User: The target is a phosphoglycerate mutase family protein from Lactobacillaceae: MKRNIYLVRHGQTYYNIYNKLQGWSNSPLTDKGKADARQAAERLKKVHFAAAFCSDLPRAEETCQTILDLNEADSTKKPIVSPFFREEFYGVYEGTNMDQAWYLAGAPHGLKTFQEIVTKHSIGTAKDWLHDADPFHHAENNQQYWQRMNQGIQLIRDTKLPADANVLWVSHGNTCLSLIERYGQGKYDVTKRPDNGSLSKLIMTDDDIKVAFYNQK

The starting design is a 67-residue minibinder: SEQIRQAWKEAKPKVDKIFKDLGDEDKRPEFESLMDKTTKNIMEARYADAYHYYLKVIELLYNISQQ

Structure prediction before any mutation:
């Protein structure tokens, strides 16, 4: 049973401007972030969404609801909200400078940036190394992240929808990268987060997920 | 709790190695002081204070690395 997943990264927030890690912590959408959501809504206004999904983080819910409110194609009116769709939990590094956090993750391994870690290894390795660099071990490692995210993906699969249904999914920067890395067959640059409000598309079937396109404005 | 103490026991040598590899002897007294304060506060379950000093460790190491 084929489903067209329209994956949108939430609009710009203040932590995005401050270059701070923002996982389960939340900051408000900026005025540009609200405009990002309206621009995504304009691009998608004629798409009939049989269902919509987002995390319970306010930045994702607000972006998702804006898209649904402005839709002209008789789509679902409210998202299915779940903590399964949350961004990575960064533990002690929540609200810290992103460059400093990734330096601490990579430095024991001779690497200095998120881009270096992902280029040489993977986003999963980056998650594991940030977890290892968290003295409280509160940050999610890769296994914990996917255990949760796979439940979110299963929630989408378990939702009864017609064949070829379009589904909206409003998500987060690292989660978009993680999905594109896992399902994109090496075709996409996952060393940098997609733009706020960007659109990607996944094709979900009973046994597979493929990336149709990534990071379009 | 015991989980936090164990996590720090595992993380501390890695953080110490980052500083050692940077080789900035002028910053050693400051680094050691911050690490000792982080350790003490974790062992005494004063986790907000431990967090405060650990953030200073992160900033110090990053700033040395950018020289």
């Amino acid at each position: 049973m084929k489903r067209n997943i329209y994956l949108v990264r939430h609009g710009q927030t203040y932590y995005n401007i401050y270059n701070k890690l923002q996982g389960w912590s939340n900051s408000p959408l900026t005025d540009k972030g609200k405009a990002d959501a309206r621009q995504a809504a304009e691009r998608l206004k004629k798409v009939h969404f049989a269902a919509a999904f987002c995390s319970d983080l306010p930045r994702a819910e607000e972006t998702c609801q804006t898209i649904l409110d402005l839709n002209e194609a008789d789509s679902t009116k409210k998202p299915i909200v779940s903590p399964f769709f949350r961004e990575e939990f960064y533990g002690v590094y929540e609200g810290t400078n992103m460059d400093q956090a990734w330096y601490l993750a990579g430095a024991p391994h001779g690497l200095k940036t998120f881009q270096e870690i992902v280029t040489k290894h993977s986003i999963g390795t980056a998650k594991d190394w940030l977890h290892d660099a968290d003295p409280f071990h509160h940050a999610e490692n890769n296994q914990q992240y996917w255990q949760r995210m796979n439940q979110g993906i299963q929630l989408i699969r378990d939702t009864k929808l017609p064949a070829d249904a379009n589904v909206l999914w409003v998500s987060h920067g690292n989660t978009c990268l993680s999905l594109i890395e896992r399902y994109g067959q090496g075709k996409y640059d996952v060393t940098k987060r997609p733009d706020n409000g960007s659109l990607s598309k996944l094709i979900m079937t009973d046994d597979d997920i493929k990336v149709a396109f990534y990071n379009q404005k | 709790s015991e989980q936090i103490r164990q996590a720090w026991k595992e993380a501390k040598p890695k953080v110490d190695k980052i500083f050692k590899d940077l080789g900035d002897e002028d910053k050693r007294p400051e680094f050691e002081s911050l690490m000792d304060k982080t350790t003490k506060n974790i062992m005494e379950a004063r986790y907000a204070d431990a967090y405060h000093y650990y953030l200073k460790v992160i900033e110090l190491l990053y700033n040395i690395s950018q020289q």

Where do they meet?

Reply: Mainly along binder helices 1 and 3. They cover a helical patch of the target, including Q100, Y103, L104 and A107, and loops carrying V92, Y93, P135 and F136. Every residue numbered above 67 here is the target's. All structures and binding effects are computational predictions, with no experimental measurement behind them.

User: What is your best estimate: does A7Q/Y54M strengthen, weaken or preserve binding?

Reply: Weakens, by this estimate. Binder Y54, on helix 3, lies against target V92, Y93 and P135 and hydrogen-bonds to Y93 and the A133 backbone. Methionine touches P135 and F136 but makes neither bond. On helix 1, Q7 gains a hydrogen bond to the F136 backbone and loses alanine's contact with H137. Losing the tyrosine's bonds is a plausible cost, though the two mutations are not separated.

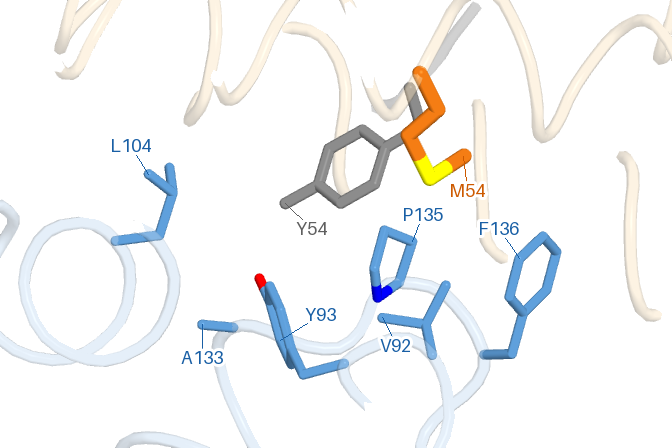
Y54M beside target Y93, A133 and P135, with the old side chain gray, the new one orange and target residues blue. Here and below, any dashes link polar atoms that lie close in one sampled model; the description keeps to bonds found in a majority of the models.

User: Good or bad for binding: L55Q/Y62A?

Reply: Very bad, as predicted. In the baseline, binder L55 only grazes target T96, while Y62, further along helix 3, rests on D99, Q100 and Y103. The mutant cannot be placed reliably on the target. Removing a broad aromatic surface could explain that, but the polar Q55 may contribute.

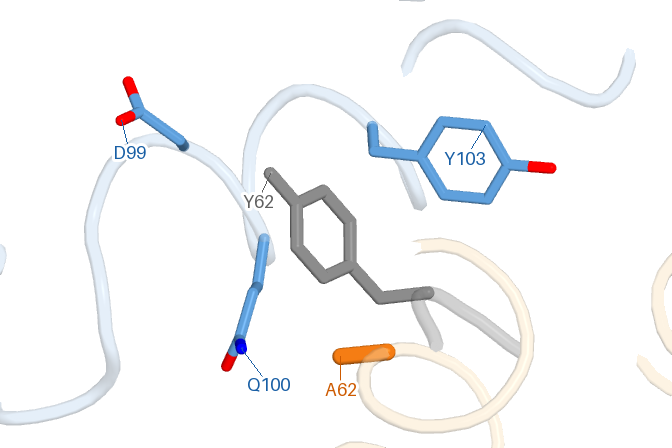
Y62A with target D99, Q100 and Y103.

User: Is this binder improved by I18N?

Reply: It appears not; predicted binding worsens sharply. I18, on binder helix 1, meets a largely nonpolar patch of target Y103, A107 and P108. Asparagine offers only a hydrogen bond to Y103, which may not repay the cost of drawing its amide out of water.

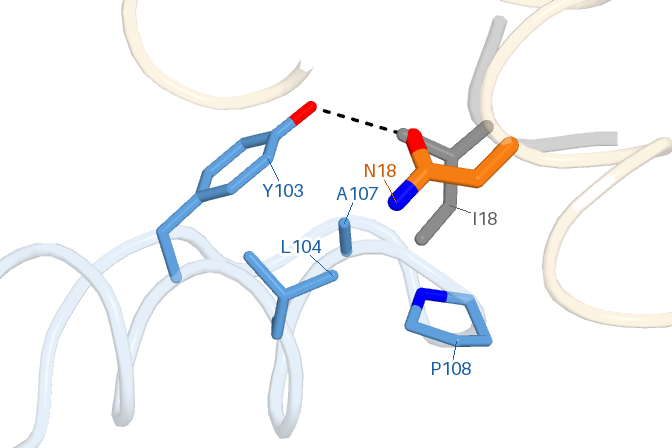
I18N with target Y103, A107 and P108.

User: Claim: the I4V mutant and the baseline bind about equally. True or false?

Reply: True, about equally in the prediction. Valine is one carbon shorter and still reaches target F136 from helix 1. Binder I42 loses its contact with that ring at no evident cost. The starting design remains the baseline.

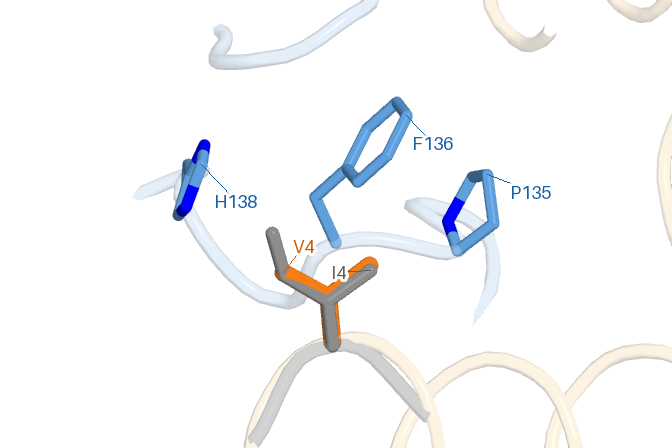
I4V near target P135, F136 and H138.

User: Categorise I18Y: affinity-enhancing, affinity-reducing or affinity-neutral.

Reply: Strongly affinity-reducing, as computed. Isoleucine fits against target Y103, A107 and P108, whereas this mutant has no dependable bound arrangement. The ring may be too large for the space.

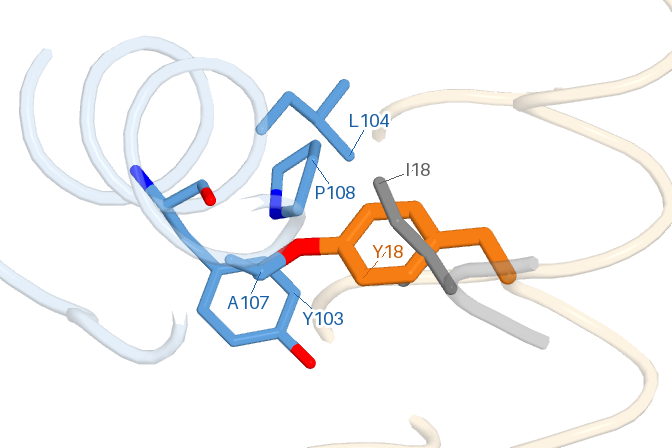
I18Y with target Y103, A107 and P108.

User: Would you estimate that I58V strengthens, weakens or preserves binding?

Reply: Strengthens, by this estimate. Binder I58, in the middle of helix 3, contacts target Y93, Q100 and L104. Valine keeps the latter two, while binder L55 now settles against T96 and E59 against Q100. A smaller nonpolar side chain may let the helix seat better. I58V joins the baseline.

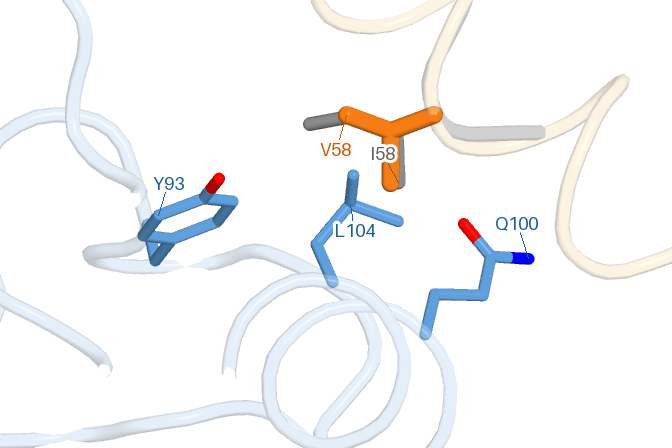
I58V among target Y93, Q100 and L104.

User: Good or bad on this new baseline: I18Y?

Reply: Bad, by a large predicted margin. This time tyrosine has a modelled position, touching target Y103 and A107 and hydrogen-bonding to Y103, but it lacks isoleucine's contact with P108. The added bond apparently cannot make up for an awkwardly bulky ring.

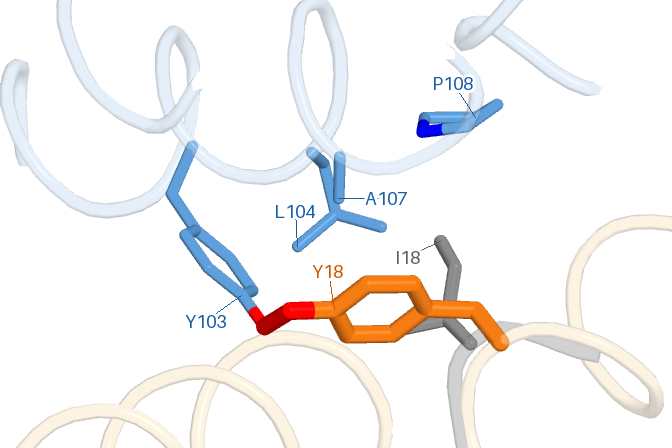
I18Y beside target Y103, L104, A107 and P108.

User: Does Y47W improve the binder?

Reply: It appears not; predicted binding hardly changes. Y47, on binder helix 3, has no consistent target contact. The larger tryptophan reaches F136, while binder E59 loses touch with Q100. A new contact need not bring a net gain, and Y47 stays.

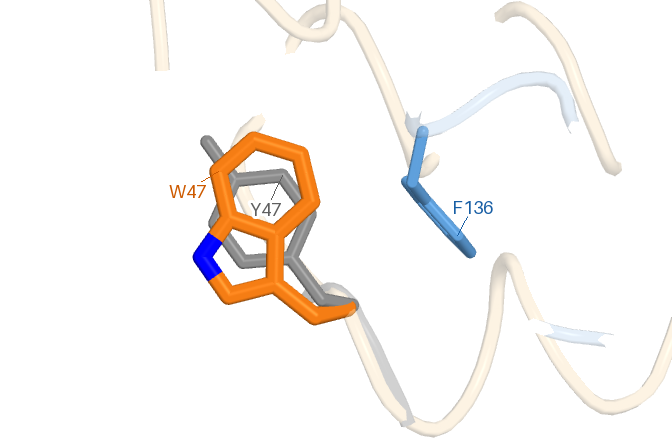
Y47W with target F136.

User: True or false: the I18T mutant and the baseline bind about equally.

Reply: True, as modelled. Threonine retains isoleucine's contacts with target Y103 and A107 but not P108. Binder A11 also parts from P135, and E59 from Q100. Compact and carrying a methyl group, threonine may suit this patch where asparagine and tyrosine do not. The baseline keeps I18.

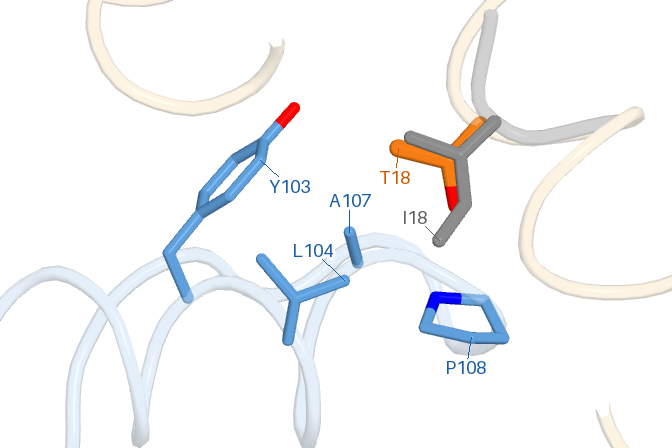
I18T with target Y103, A107 and P108.

User: Is A7I/I18Y affinity-enhancing, affinity-reducing or affinity-neutral?

Reply: Affinity-reducing, with a large predicted loss. Binder I7 keeps alanine's contacts with target F136 and H137 and adds P135, but Y18 holds none of isoleucine's contacts steadily. I18Y is the likely cause, since it does similar harm alone on this baseline.

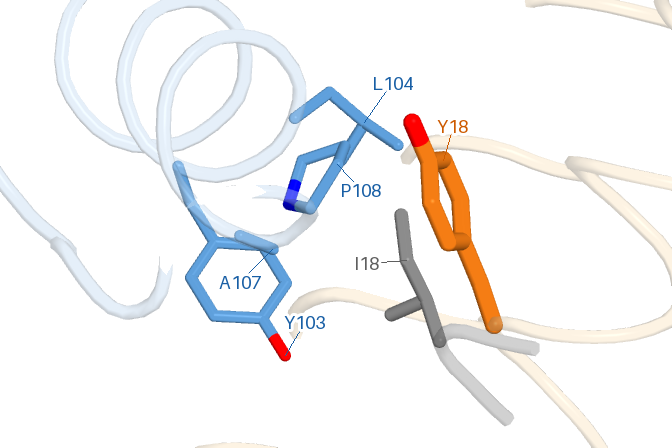
I18Y, from the double mutant, with target Y103, A107 and P108.

User: Your best estimate for Y51A: stronger, weaker or preserved binding?

Reply: Much stronger, by this estimate. Y51, on binder helix 3, leans on target V92 and F136, and alanine keeps only F136. Elsewhere, binder K14 gains contact with P108 and Y47 with F136, while A11 leaves P135 and I42 leaves F136. These scattered changes suggest that the large ring obstructs a better overall fit. The baseline is now Y51A/I58V.

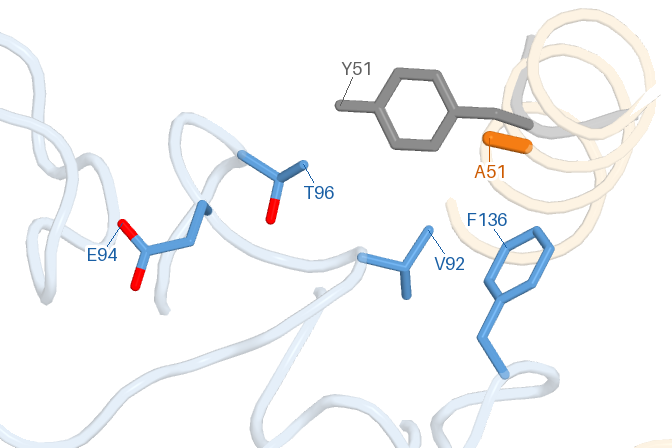
Y51A with target V92, E94, T96 and F136.

User: Good or bad for binding: I4T/Y54N?

Reply: Very bad, according to the prediction, and no trustworthy complex emerges. In the baseline, binder I4 touches target F136, while Y54 combines ring packing with hydrogen bonds to Y93 and the A133 backbone. Asparagine is probably too short to do the same, and threonine makes position 4 more polar. Either mutation could contribute.

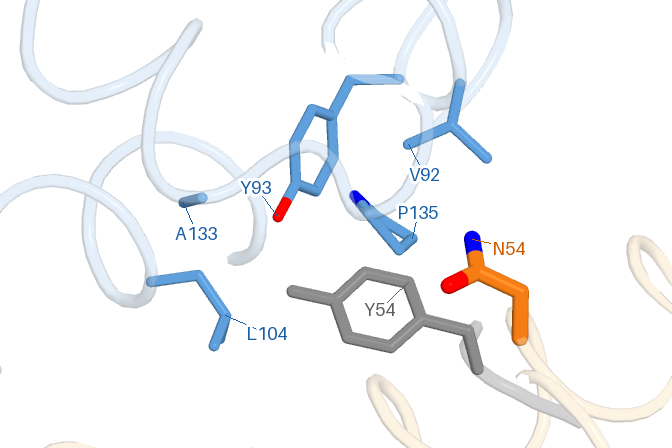
Y54N laid onto the baseline's pose, with target Y93, A133 and P135.

User: Is the binder improved by E59A?

Reply: It appears not; computed binding stays about level. E59, on binder helix 3, lies against target Q100, which alanine only brushes. That contact seems to be worth little, and the mutation is not carried forward.

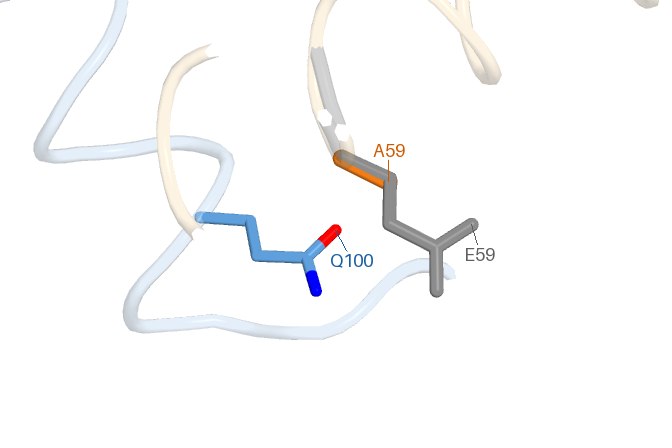
E59A beside target Q100.

User: Claim: A51L binds about as well as the baseline. True or false?

Reply: False; the mutant is predicted to bind worse. Leucine contacts target V92 in place of alanine's F136. Binder I42 regains F136, but K14 loses P108 and Y54 loses V92. Both leucine and tyrosine reach V92 and fare worse than alanine, suggesting that bulk here disturbs the fit. A51 stays.

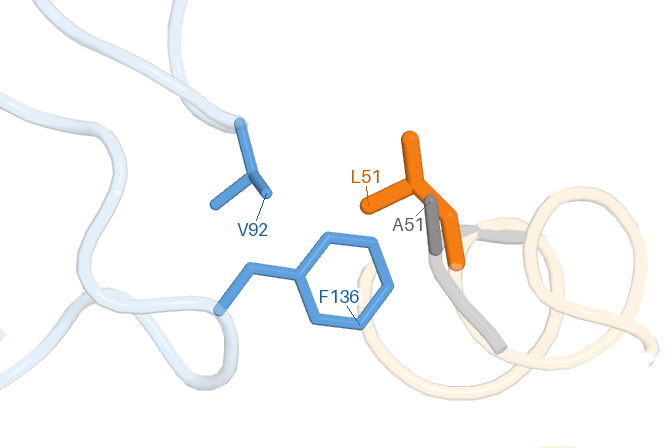
A51L with target V92 and F136.

User: Categorise A7F: does it enhance affinity, reduce it or leave it neutral?

Reply: Affinity-neutral, as computed. Phenylalanine meets the same target residues as alanine, F136 and H137. Binder L55 picks up Y93, while K14 loses P108 and Y54 loses V92. Position 7 seems to have room for a ring without profiting from it, so the baseline stands.

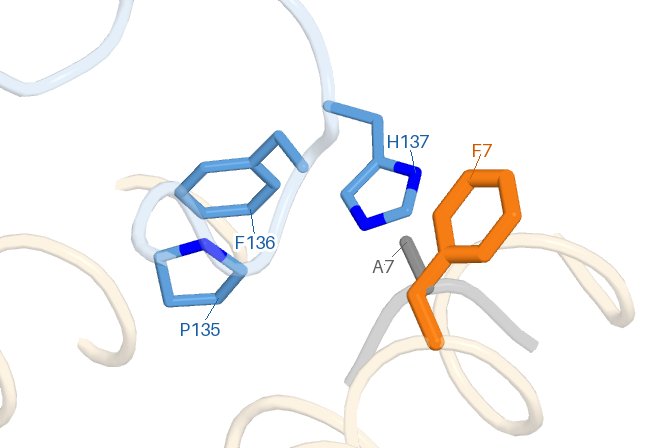
A7F with target P135, F136 and H137.

User: Do you expect A7N/A11L to strengthen, weaken or preserve binding?

Reply: Strengthen, by this estimate. Both positions are on binder helix 1. Where A7 rests against target F136 and H137, N7 touches H137 and hydrogen-bonds to it and to the P135 backbone. A11 scarcely reaches D132, whereas L11 covers A133 and P135. Binder L55 also gains Y93, and Y54 loses V92. The pair plausibly matches both the polar and nonpolar parts of this target loop, though neither mutation can be credited alone. Both enter the baseline.

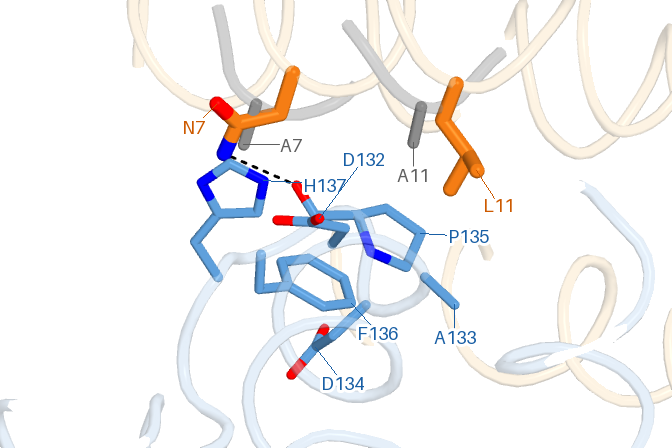
A7N/A11L along target residues D132 to H137.

User: Good or bad for binding: T39E/Y62F?

Reply: Neither, in the prediction. Position 39, on binder helix 2, makes no lasting target contact as threonine or glutamate. F62 keeps tyrosine's contacts with target D99, Q100 and Y103, suggesting that the hydroxyl is dispensable. The baseline is unchanged.

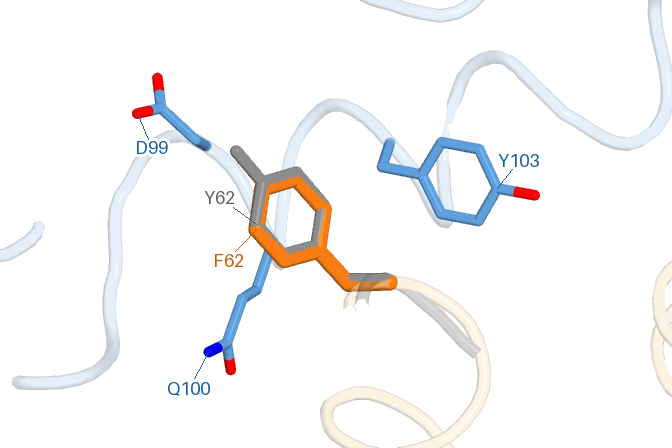
Y62F with target D99, Q100 and Y103.

User: Is this binder improved by I18A?

Reply: It appears not; predicted binding is about the same, so I18 stays. In this baseline, isoleucine contacts target Y103, L104, A107 and P108, while alanine merely skims A107. Since that packing can go at little cost, asparagine and tyrosine probably suffer from what they introduce, an amide or excess bulk. Those mutants come from earlier baselines, however, which limits the comparison.

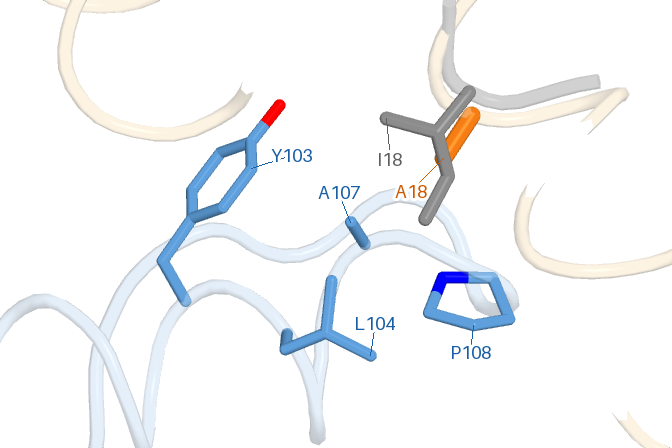
I18A with target Y103, L104, A107 and P108.

User: Which design is best overall?

Reply: The A7N/A11L/Y51A/I58V mutant, which has a confidently modelled interface and is predicted to bind far better than the start.

Its sequence is: SEQIRQNWKELKPKVDKIFKDLGDEDKRPEFESLMDKTTKNIMEARYADAAHYYLKVVELLYNISQQ

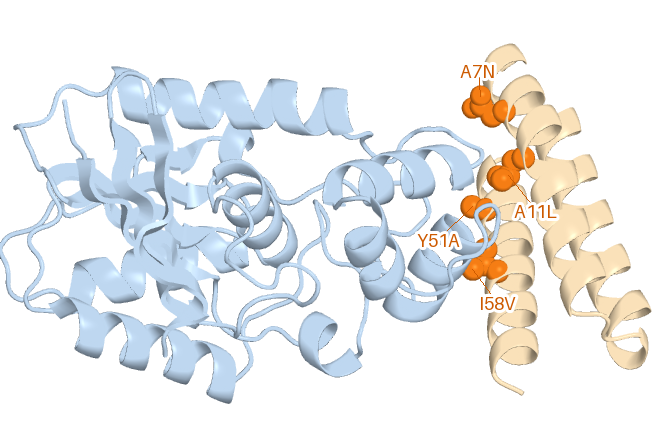
The whole final complex, with the target pale blue, the binder pale orange and side chains that differ from the start as orange spheres.

User: What does this target want from a binder?

Reply: On binder helix 3, the predictions favor aromatic residues interspersed with small ones. Y54 hydrogen-bonds to target Y93 and the A133 backbone, and a tyrosine or phenylalanine at 62 covers D99, Q100 and Y103, although the evidence for both positions comes from double mutants. Alanine is preferred at 51 and valine at 58, with L55 lying against target V92, Y93 and T96.

On helix 1, they favor N7 and L11 together, supplying hydrogen bonds and nonpolar cover to the target loop from A133 to H137. Isoleucine or valine serves at 4, against F136, and position 18 accepts isoleucine, threonine or alanine.

They argue against tyrosine or asparagine at 18, against bulk at 51 and, more tentatively, against removing the rings at 54 and 62. Larger aromatic side chains at 7 or 47 bring no predicted gain.